# Fitting a minibinder to the CinA N-terminal domain

The starting design is a 66-residue minibinder that lays its second helix against its target, the N-terminal domain of CinA (COG1058) from Bacillota.

Target sequence: MRAEIIAVGTELLLGQIVNTNAQYLSRQLASMGIDVYYQTVVGDNMDRLQEALRLSSSRADIVLLSGGLGPTQDDLTKDALASFLGRSIHIDRIAMDRIERFFMDRGVVMTENNRRQALAVEGGTPLPNETGLAVGNAITHEDTHYIVLPGPPKELIPMFEQEAKHGCYSMY

Starting design: MSEEEQIKELFRQAIERASSEYKDRIQYALVRWLFHDADGDLEEQAEELREALEEGDNGAFLKYRQ

The predicted pose of the binder on its target:
């Protein structure tokens, strides 16, 4: 069983932050007996992200994507994955209700772009996020498993531990 | 007005004044602040952000993205 990690973010390419997520995920995968031969860092660009997906899908059974799930126009990971797989995207209702509740409970006006954090890829399983707003996604397509995780470590680590890790084990 | 409400208002004003490129980034920093930093030293945070707002320094707000 082989996995690849695609870290999405211009800040990573510019060396503004350290890619601690790739270190964490690689240690987790190794403890599960899952081989990692490639790690990729790619910027917030549709074409380059799809090219990274094409390469990873050709040589891995599991593709872990981290980052690019926020509310800004540069957050493209779900769009790129959906386009790569030929699937639509939609608002996950449970995730959207949680986002609306978050802003209401705190008295902060929600801007419309925050709805992007509830996007989910058709046919995938949403991964709940207990420490942030962006919903993750797990999708199986043509025997390749795609797992989409938020970029902040405080969001990624709990989501992987609680929601994504079991999917990796069940492939054995 | 509580210190928490003061900080939310400082973020709102920073978002209003920011160029379109920065508005969504500062709003995201506010969301991150609400999850992870609203229980810190709010008086110190408010003082720093108040000064940053006056100087037009988006960087002080954007630090909360992490």
């Amino acid at each position: 069983m082989r996995a690849e990690i695609i870290a999405v973010g211009t800040e990573l390419l510019l060396g503004q932050i350290v890619n601690t997520n790739a270190q964490y995920l690689s240690r987790q995968l190794a403890s599960m007996g899952i081989d990692v031969y490639y790690q990729t860092v790619v910027g917030d660009n549709m074409d380059r992200l799809q090219e990274a997906l094409r390469l990873s899908s050709s040589r891995a059974d599991i593709v872990l994507l981290s980052g690019g799930l926020g509310p800004t126009q540069d957050d493209l990971t779900k769009d790129a994955l959906a386009s790569f797989l030929g699937r639509s995207i939609h608002i996950d209702r449970i995730a959207m209700d949680r986002i609306e509740r978050f802003f209401m409970d705190r008295g902060v006006v929600m801007t419309e772009n925050n709805r992007r954090q509830a996007l989910a890829v058709e046919g995938g399983t949403p991964l709940p996020n207990e420490t942030g707003l962006a919903v993750g996604n797990a999708i199986t397509h043509e025997d390749t498993h795609y797992i989409v995780l938020p970029g902040p470590p405080k969001e990624l680590i709990p989501m992987f531990e609680q929601e994504a890790k079991h999917g990796c084990y069940s492939m054995y | 007005m509580s210190e928490e409400e003061q900080i939310k208002e400082l973020f709102r004003q920073a978002i209003e004044r920011a160029s379109s490129e920065y508005k969504d980034r500062i709003q995201y920093a506010l969301v991150r602040w609400l999850f992870h930093d609203a229980d810190g030293d709010l008086e110190e945070q408010a003082e720093e952000l108040r000064e940053a707002l006056e100087e037009g320094d988006n960087g002080a707000f954007l630090k909360y993205r992490q």

The binder's V31, L34 and F35 gather around target F102. Nearby, binder Y28 rests on target P71, and binder R32 forms a salt bridge with target E155. From the first helix, K8 reaches the backbone of target R106. All structures and outcomes here are computed predictions, not laboratory measurements.

Each step makes substitutions in the parent, the best binder design so far.

## Around target F102 and its neighbors

Step 1. What comes of changing F to W at position 35 and Q to A at position 66?

Result: The pair is predicted to impair binding. W35 keeps target F102 but loses L133, while A66 trades target I17 for backbone hydrogen bonds with G68 and L69.

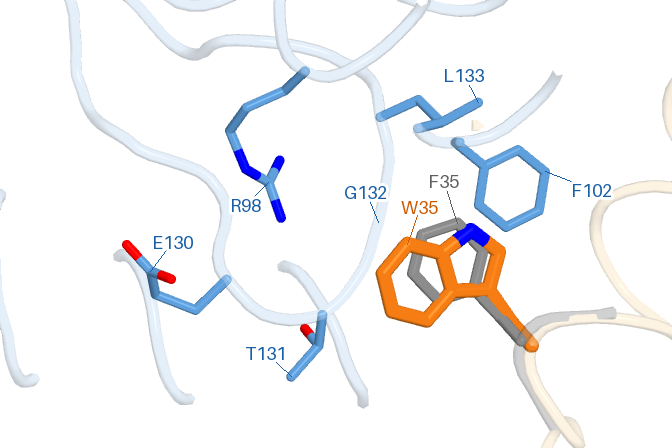
F to W at position 35 is shown near F102 and L133, with the old side chain gray, the new one orange and target residues blue. Here and below, any dashes link polar atoms that lie close in one sampled model; the text goes by what most predictions agree on, which may be fewer bonds.

Step 2. What about Q to H at position 27 with L to K at position 34?

Result: Binding is far less likely, by the model. The parent's Q27 touches target T111, and its L34 touches target F102 and R106. The variant cannot be placed reliably, so repulsion between lysine and R106 is only a possibility.

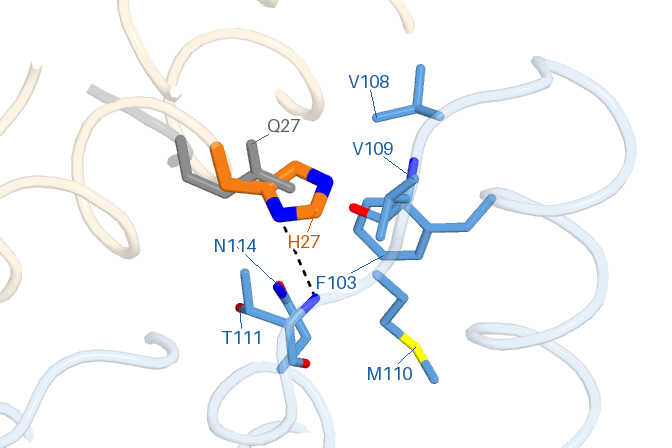
Q to H at position 27 appears beside target F103 and T111.

Step 3. How does K to E at position 8 fare with F to W at position 35?

Result: It is predicted to impair binding severely. The new arrangement is uncertain, but glutamate cannot donate the hydrogen bond that K8 gives to the target backbone.

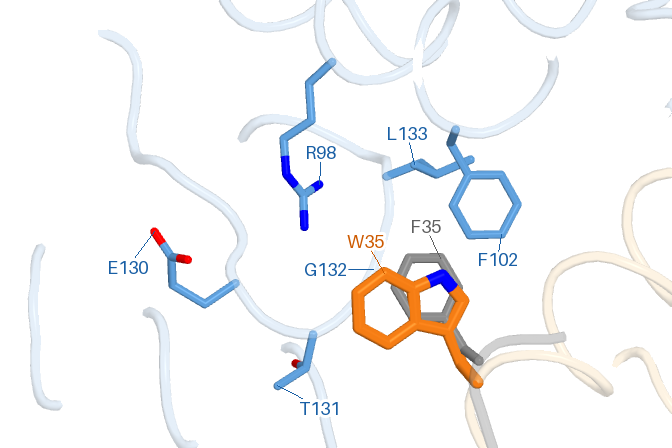
F to W at position 35 is drawn with target F102 and T131.

Step 4. What follows from Q to E at position 27 and R to E at position 32?

Result: The model makes binding much less likely. No dependable structure emerges, though an acid replacing R32 would plausibly repel its former partner, target E155.

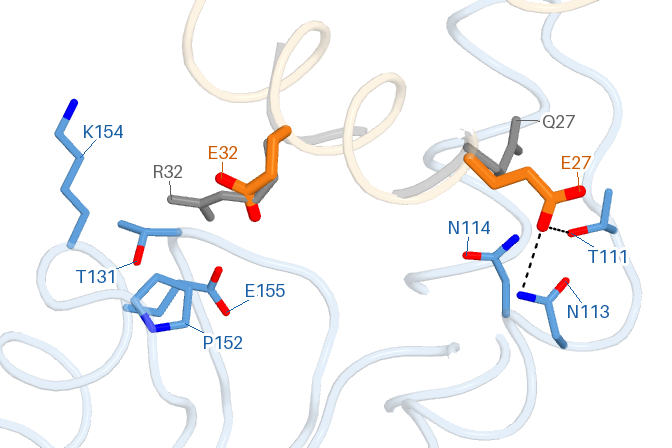
Glutamates at positions 27 and 32 appear with target T111 and E155.

Step 5. What do K to R at position 8 and F to Q at position 35 do?

Result: They are predicted to impair binding. The binder's placement is unresolved; polar glutamine may suit the greasy surface around target F102 poorly.

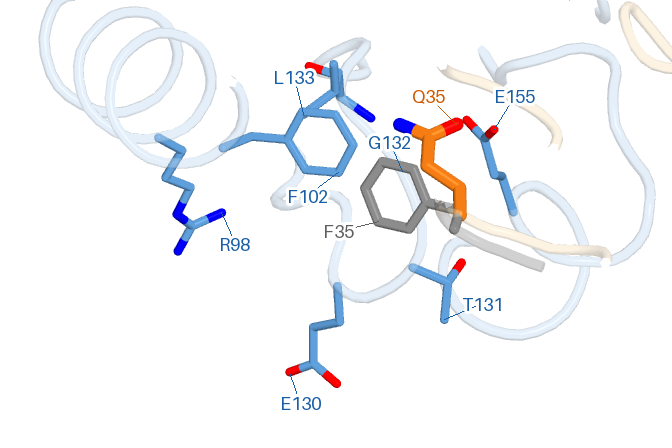
F to Q at position 35 is shown near target F102 and L133.

Step 6. How about R to H at position 25 and L to D at position 34?

Result: This pair is predicted to improve binding. D34 keeps contact with target F102 and adds a salt bridge to R106, a possible source of the gain. H25, like the arginine, only grazes target T72. Both substitutions carry forward.

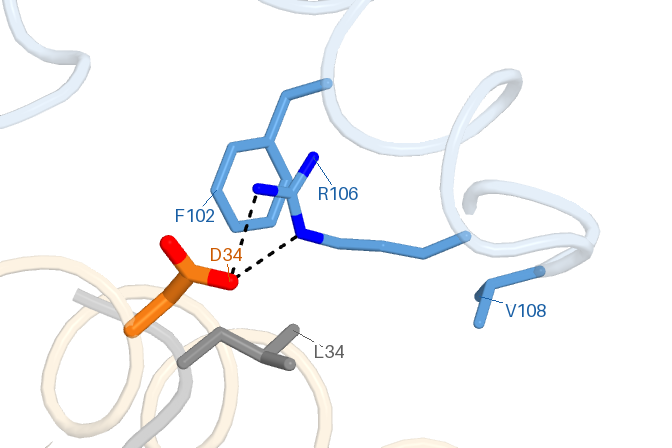
L to D at position 34 appears beside target F102 and R106.

## Between target T111 and E155

Step 7. What happens with I to L at position 15 and H to E at position 36?

Result: Binding becomes less likely, by the model. Either residue at 15 touches target V108. E36 loses histidine's hydrogen bond to target T131 and brings negative charge near E155, probably an unfavorable exchange.

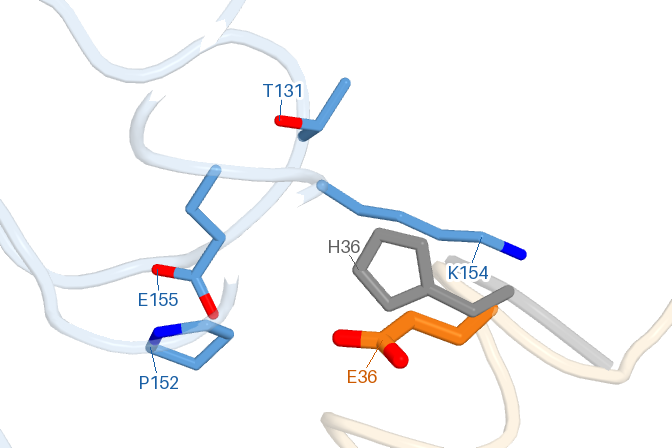
H to E at position 36 is drawn with target T131, K154 and E155.

Step 8. Where do Q to N at position 27 and R to Q at position 32 lead?

Result: They are predicted to impair binding greatly. In this parent, Q27 hydrogen-bonds to target V109, T111 and N114; asparagine, perhaps too short, touches only F103. Q32 replaces the salt bridge to target E155 with a hydrogen bond.

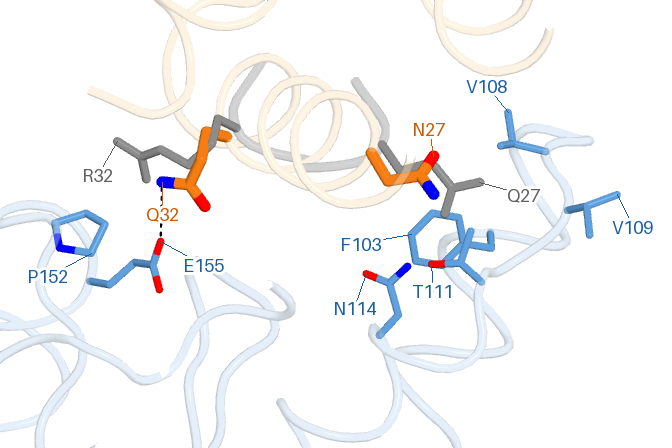
The new N27 and Q32 appear with target F103, T111 and E155.

Step 9. What of D to S at position 24 and D to Y at position 34?

Result: Predicted binding is about the same, and the parent stays. S24 gives up hydrogen bonds to target T111 and N113, while Y34 lies against target R106 without a salt bridge. A restored hydrogen bond from binder K8 may help compensate.

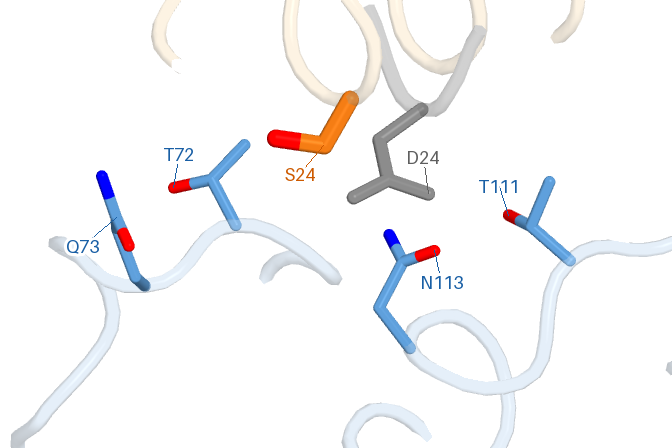
D to S at position 24 is shown near target T111 and N113.

Step 10. How does R to Q at position 32 fare alongside F to L at position 35?

Result: The design is more likely to bind, by the model, and becomes the parent. Q32 again hydrogen-bonds to target E155. The smaller L35 keeps target F102 and G132 but releases T131 and L133, and binder H25 gains a hydrogen bond to target D74. Neither substitution can take sole credit.

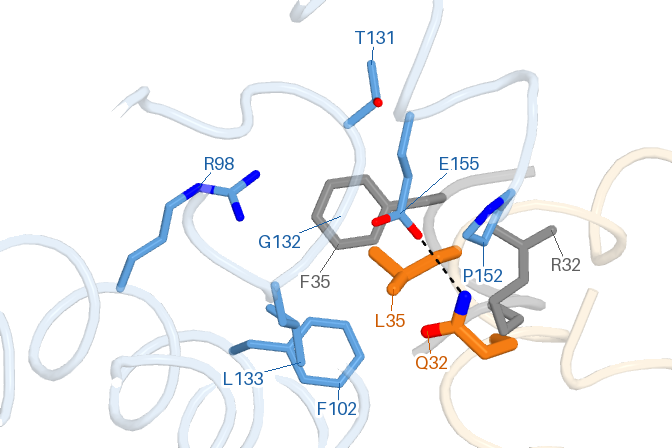
The new L35 and Q32 are drawn with target F102, G132 and E155.

Step 11. What comes of D to W at position 34 and H to R at position 36?

Result: The model finds binding far less likely. W34 adds contact with target V108 but forfeits the salt bridge. R36 still touches target K154, yet loses histidine's hydrogen bonds to K154 and E155. Added bulk seemingly cannot replace these polar links.

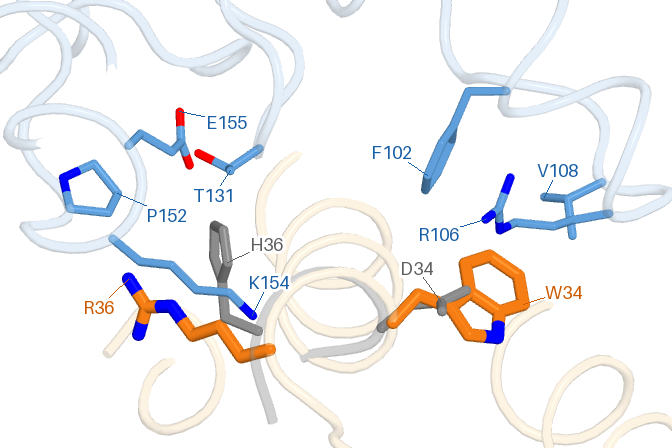
The new W34 and R36 appear with target R106, K154 and E155.

Step 12. What about Q to H at position 27 with D to L at position 34?

Result: Together they are predicted to improve binding, and both are kept. Q27 only brushes target F103 in this parent, whereas H27 nestles against F103 and T111 and hydrogen-bonds to the V109 backbone. L34 exchanges the salt bridge for a backbone hydrogen bond with target R106. This casts suspicion on lysine in step 2, although the parents differ.

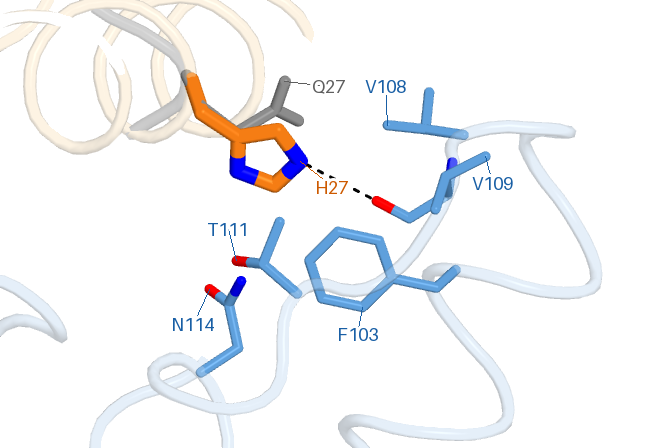
Q to H at position 27 is shown with target F103, V109 and T111.

## The flanks at target K154 and P71

Step 13. What do L to Y at position 30 and H to F at position 36 do?

Result: They leave predicted binding essentially unchanged and are not kept. Y30 touches target V108 as leucine does. F36 covers target T131, K154 and E155 without histidine's hydrogen bonds, suggesting that ring shape matters here.

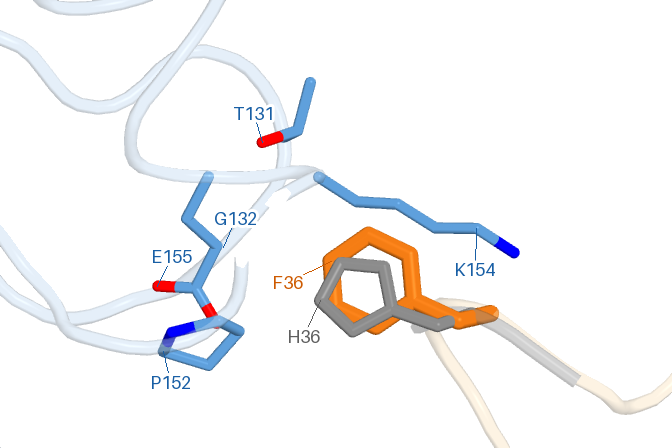
H to F at position 36 appears beside target T131, K154 and E155.

Step 14. What follows from H to T at position 25 and Y to S at position 28?

Result: Binding is less likely, by the model. T25 scarcely reaches target T72, and S28 keeps target P71 but loses G70. The smaller side chains may cover this loop too thinly.

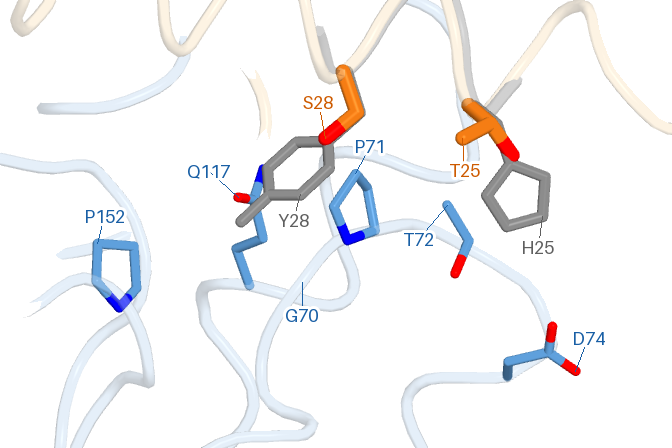
The new T25 and S28 are drawn with target G70, P71 and T72.

Step 15. How about H to Y at position 25 and L to F at position 35?

Result: The pair is predicted to impair binding. Y25 adds hydrogen bonds to target Q73 and D74, and F35 regains target T131 and L133. Binder H36 loses its packing against target E155, but the contacts do not clearly explain the decline.

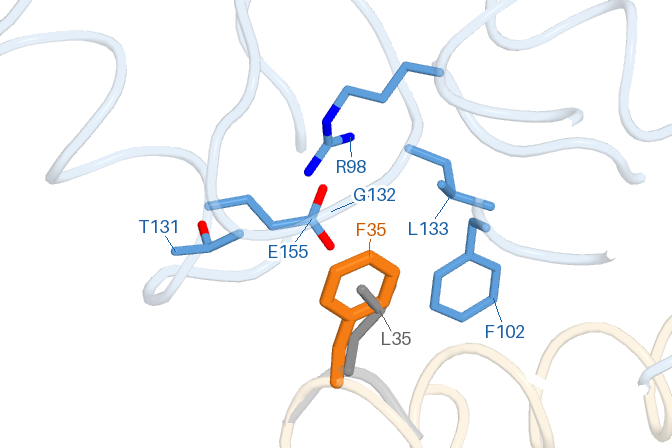
L to F at position 35 is shown near target F102, T131 and L133.

Step 16. What happens with K to W at position 8 and H to Q at position 36?

Result: These are predicted to impair binding sharply. W8 touches target V108 instead of hydrogen-bonding to R106, and Q36 retains only packing against target K154. Either loss could contribute.

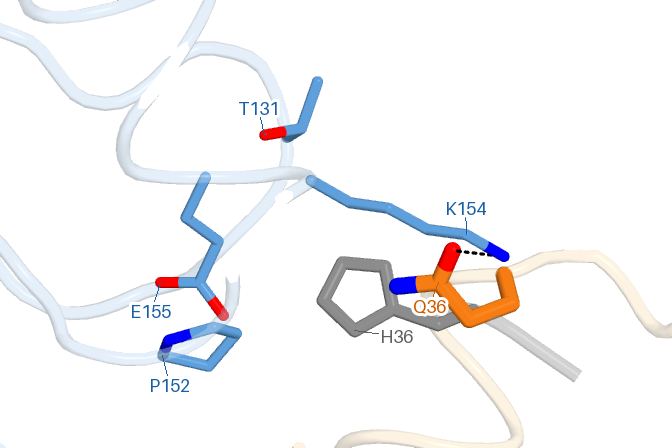
H to Q at position 36 appears with target K154 and E155.

Step 17. Where does H to Y at position 25 lead with Y to S at position 28?

Result: Binding is about as likely as before, by the model, and the parent stays. S28 again loses target G70, while Y25 adds packing and a hydrogen bond with target D74. Only position 25 differs from step 14, so tyrosine's longer reach probably explains its advantage over threonine.

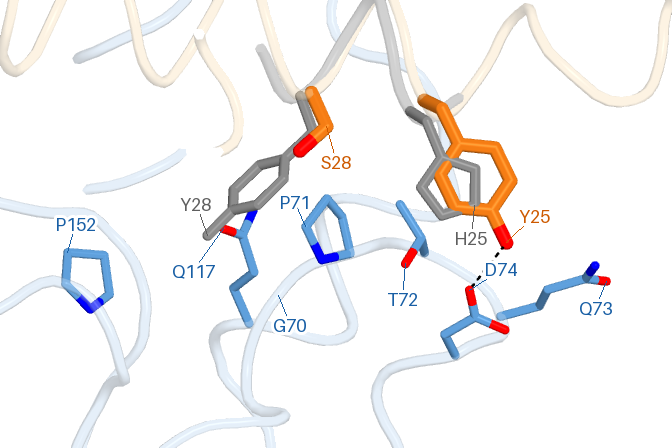
The new Y25 and S28 are shown with target P71 and D74.

Step 18. What of H to S at position 27 and L to F at position 35?

Result: The model makes binding much less likely. S27 hydrogen-bonds to target N114 but abandons F103, V109 and T111. F35 again broadens its contacts while binder H36 loses its hydrogen bonds, hinting that the larger ring disturbs its neighbor.

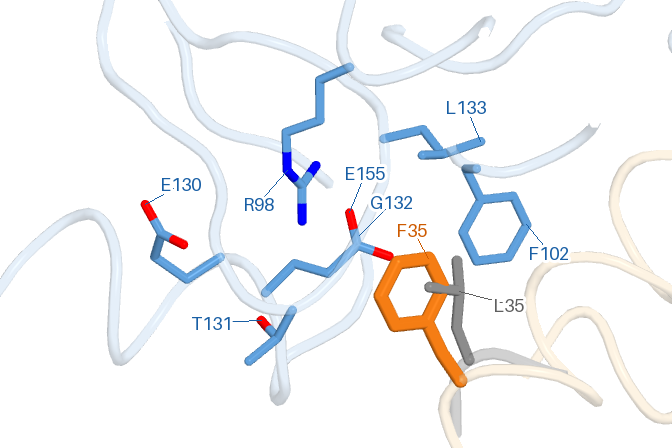
L to F at position 35 is drawn with target F102, L133 and E155.

## The whole interface

The best design comes from step 12 and is far more likely to bind than the start, by the model, with a confidently predicted interface. It carries H25, H27, Q32 and L35, with position 34 back to leucine.

Final design: MSEEEQIKELFRQAIERASSEYKDHIHYALVQWLLHDADGDLEEQAEELREALEEGDNGAFLKYRQ

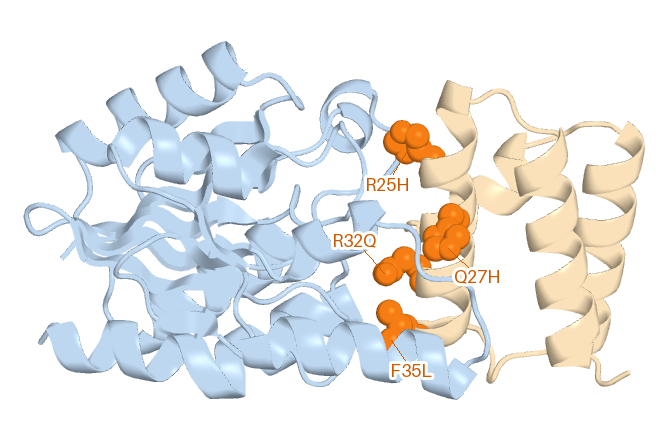
The final complex shows the target in pale blue and the binder in pale orange, with side chains that differ from the start as orange spheres.

The predictions favor a binder helix with moderately sized hydrophobic residues, V31, L34 and L35, against target F102, although aspartate at 34 can pair with target R106. Around this center they favor H27 against target F103 and V109, neutral Q32 toward target E155, and a ring at 36 beside target K154. Rings at 25 and 28 cover the target's P71 loop, and K8 donates a hydrogen bond to the target backbone.

Because substitutions come in pairs, single-position lessons remain inferences. The predictions argue against acids facing target E155, lysine facing target R106, short side chains at 27, tryptophan or glutamine at 35, and arginine or glutamine at 36.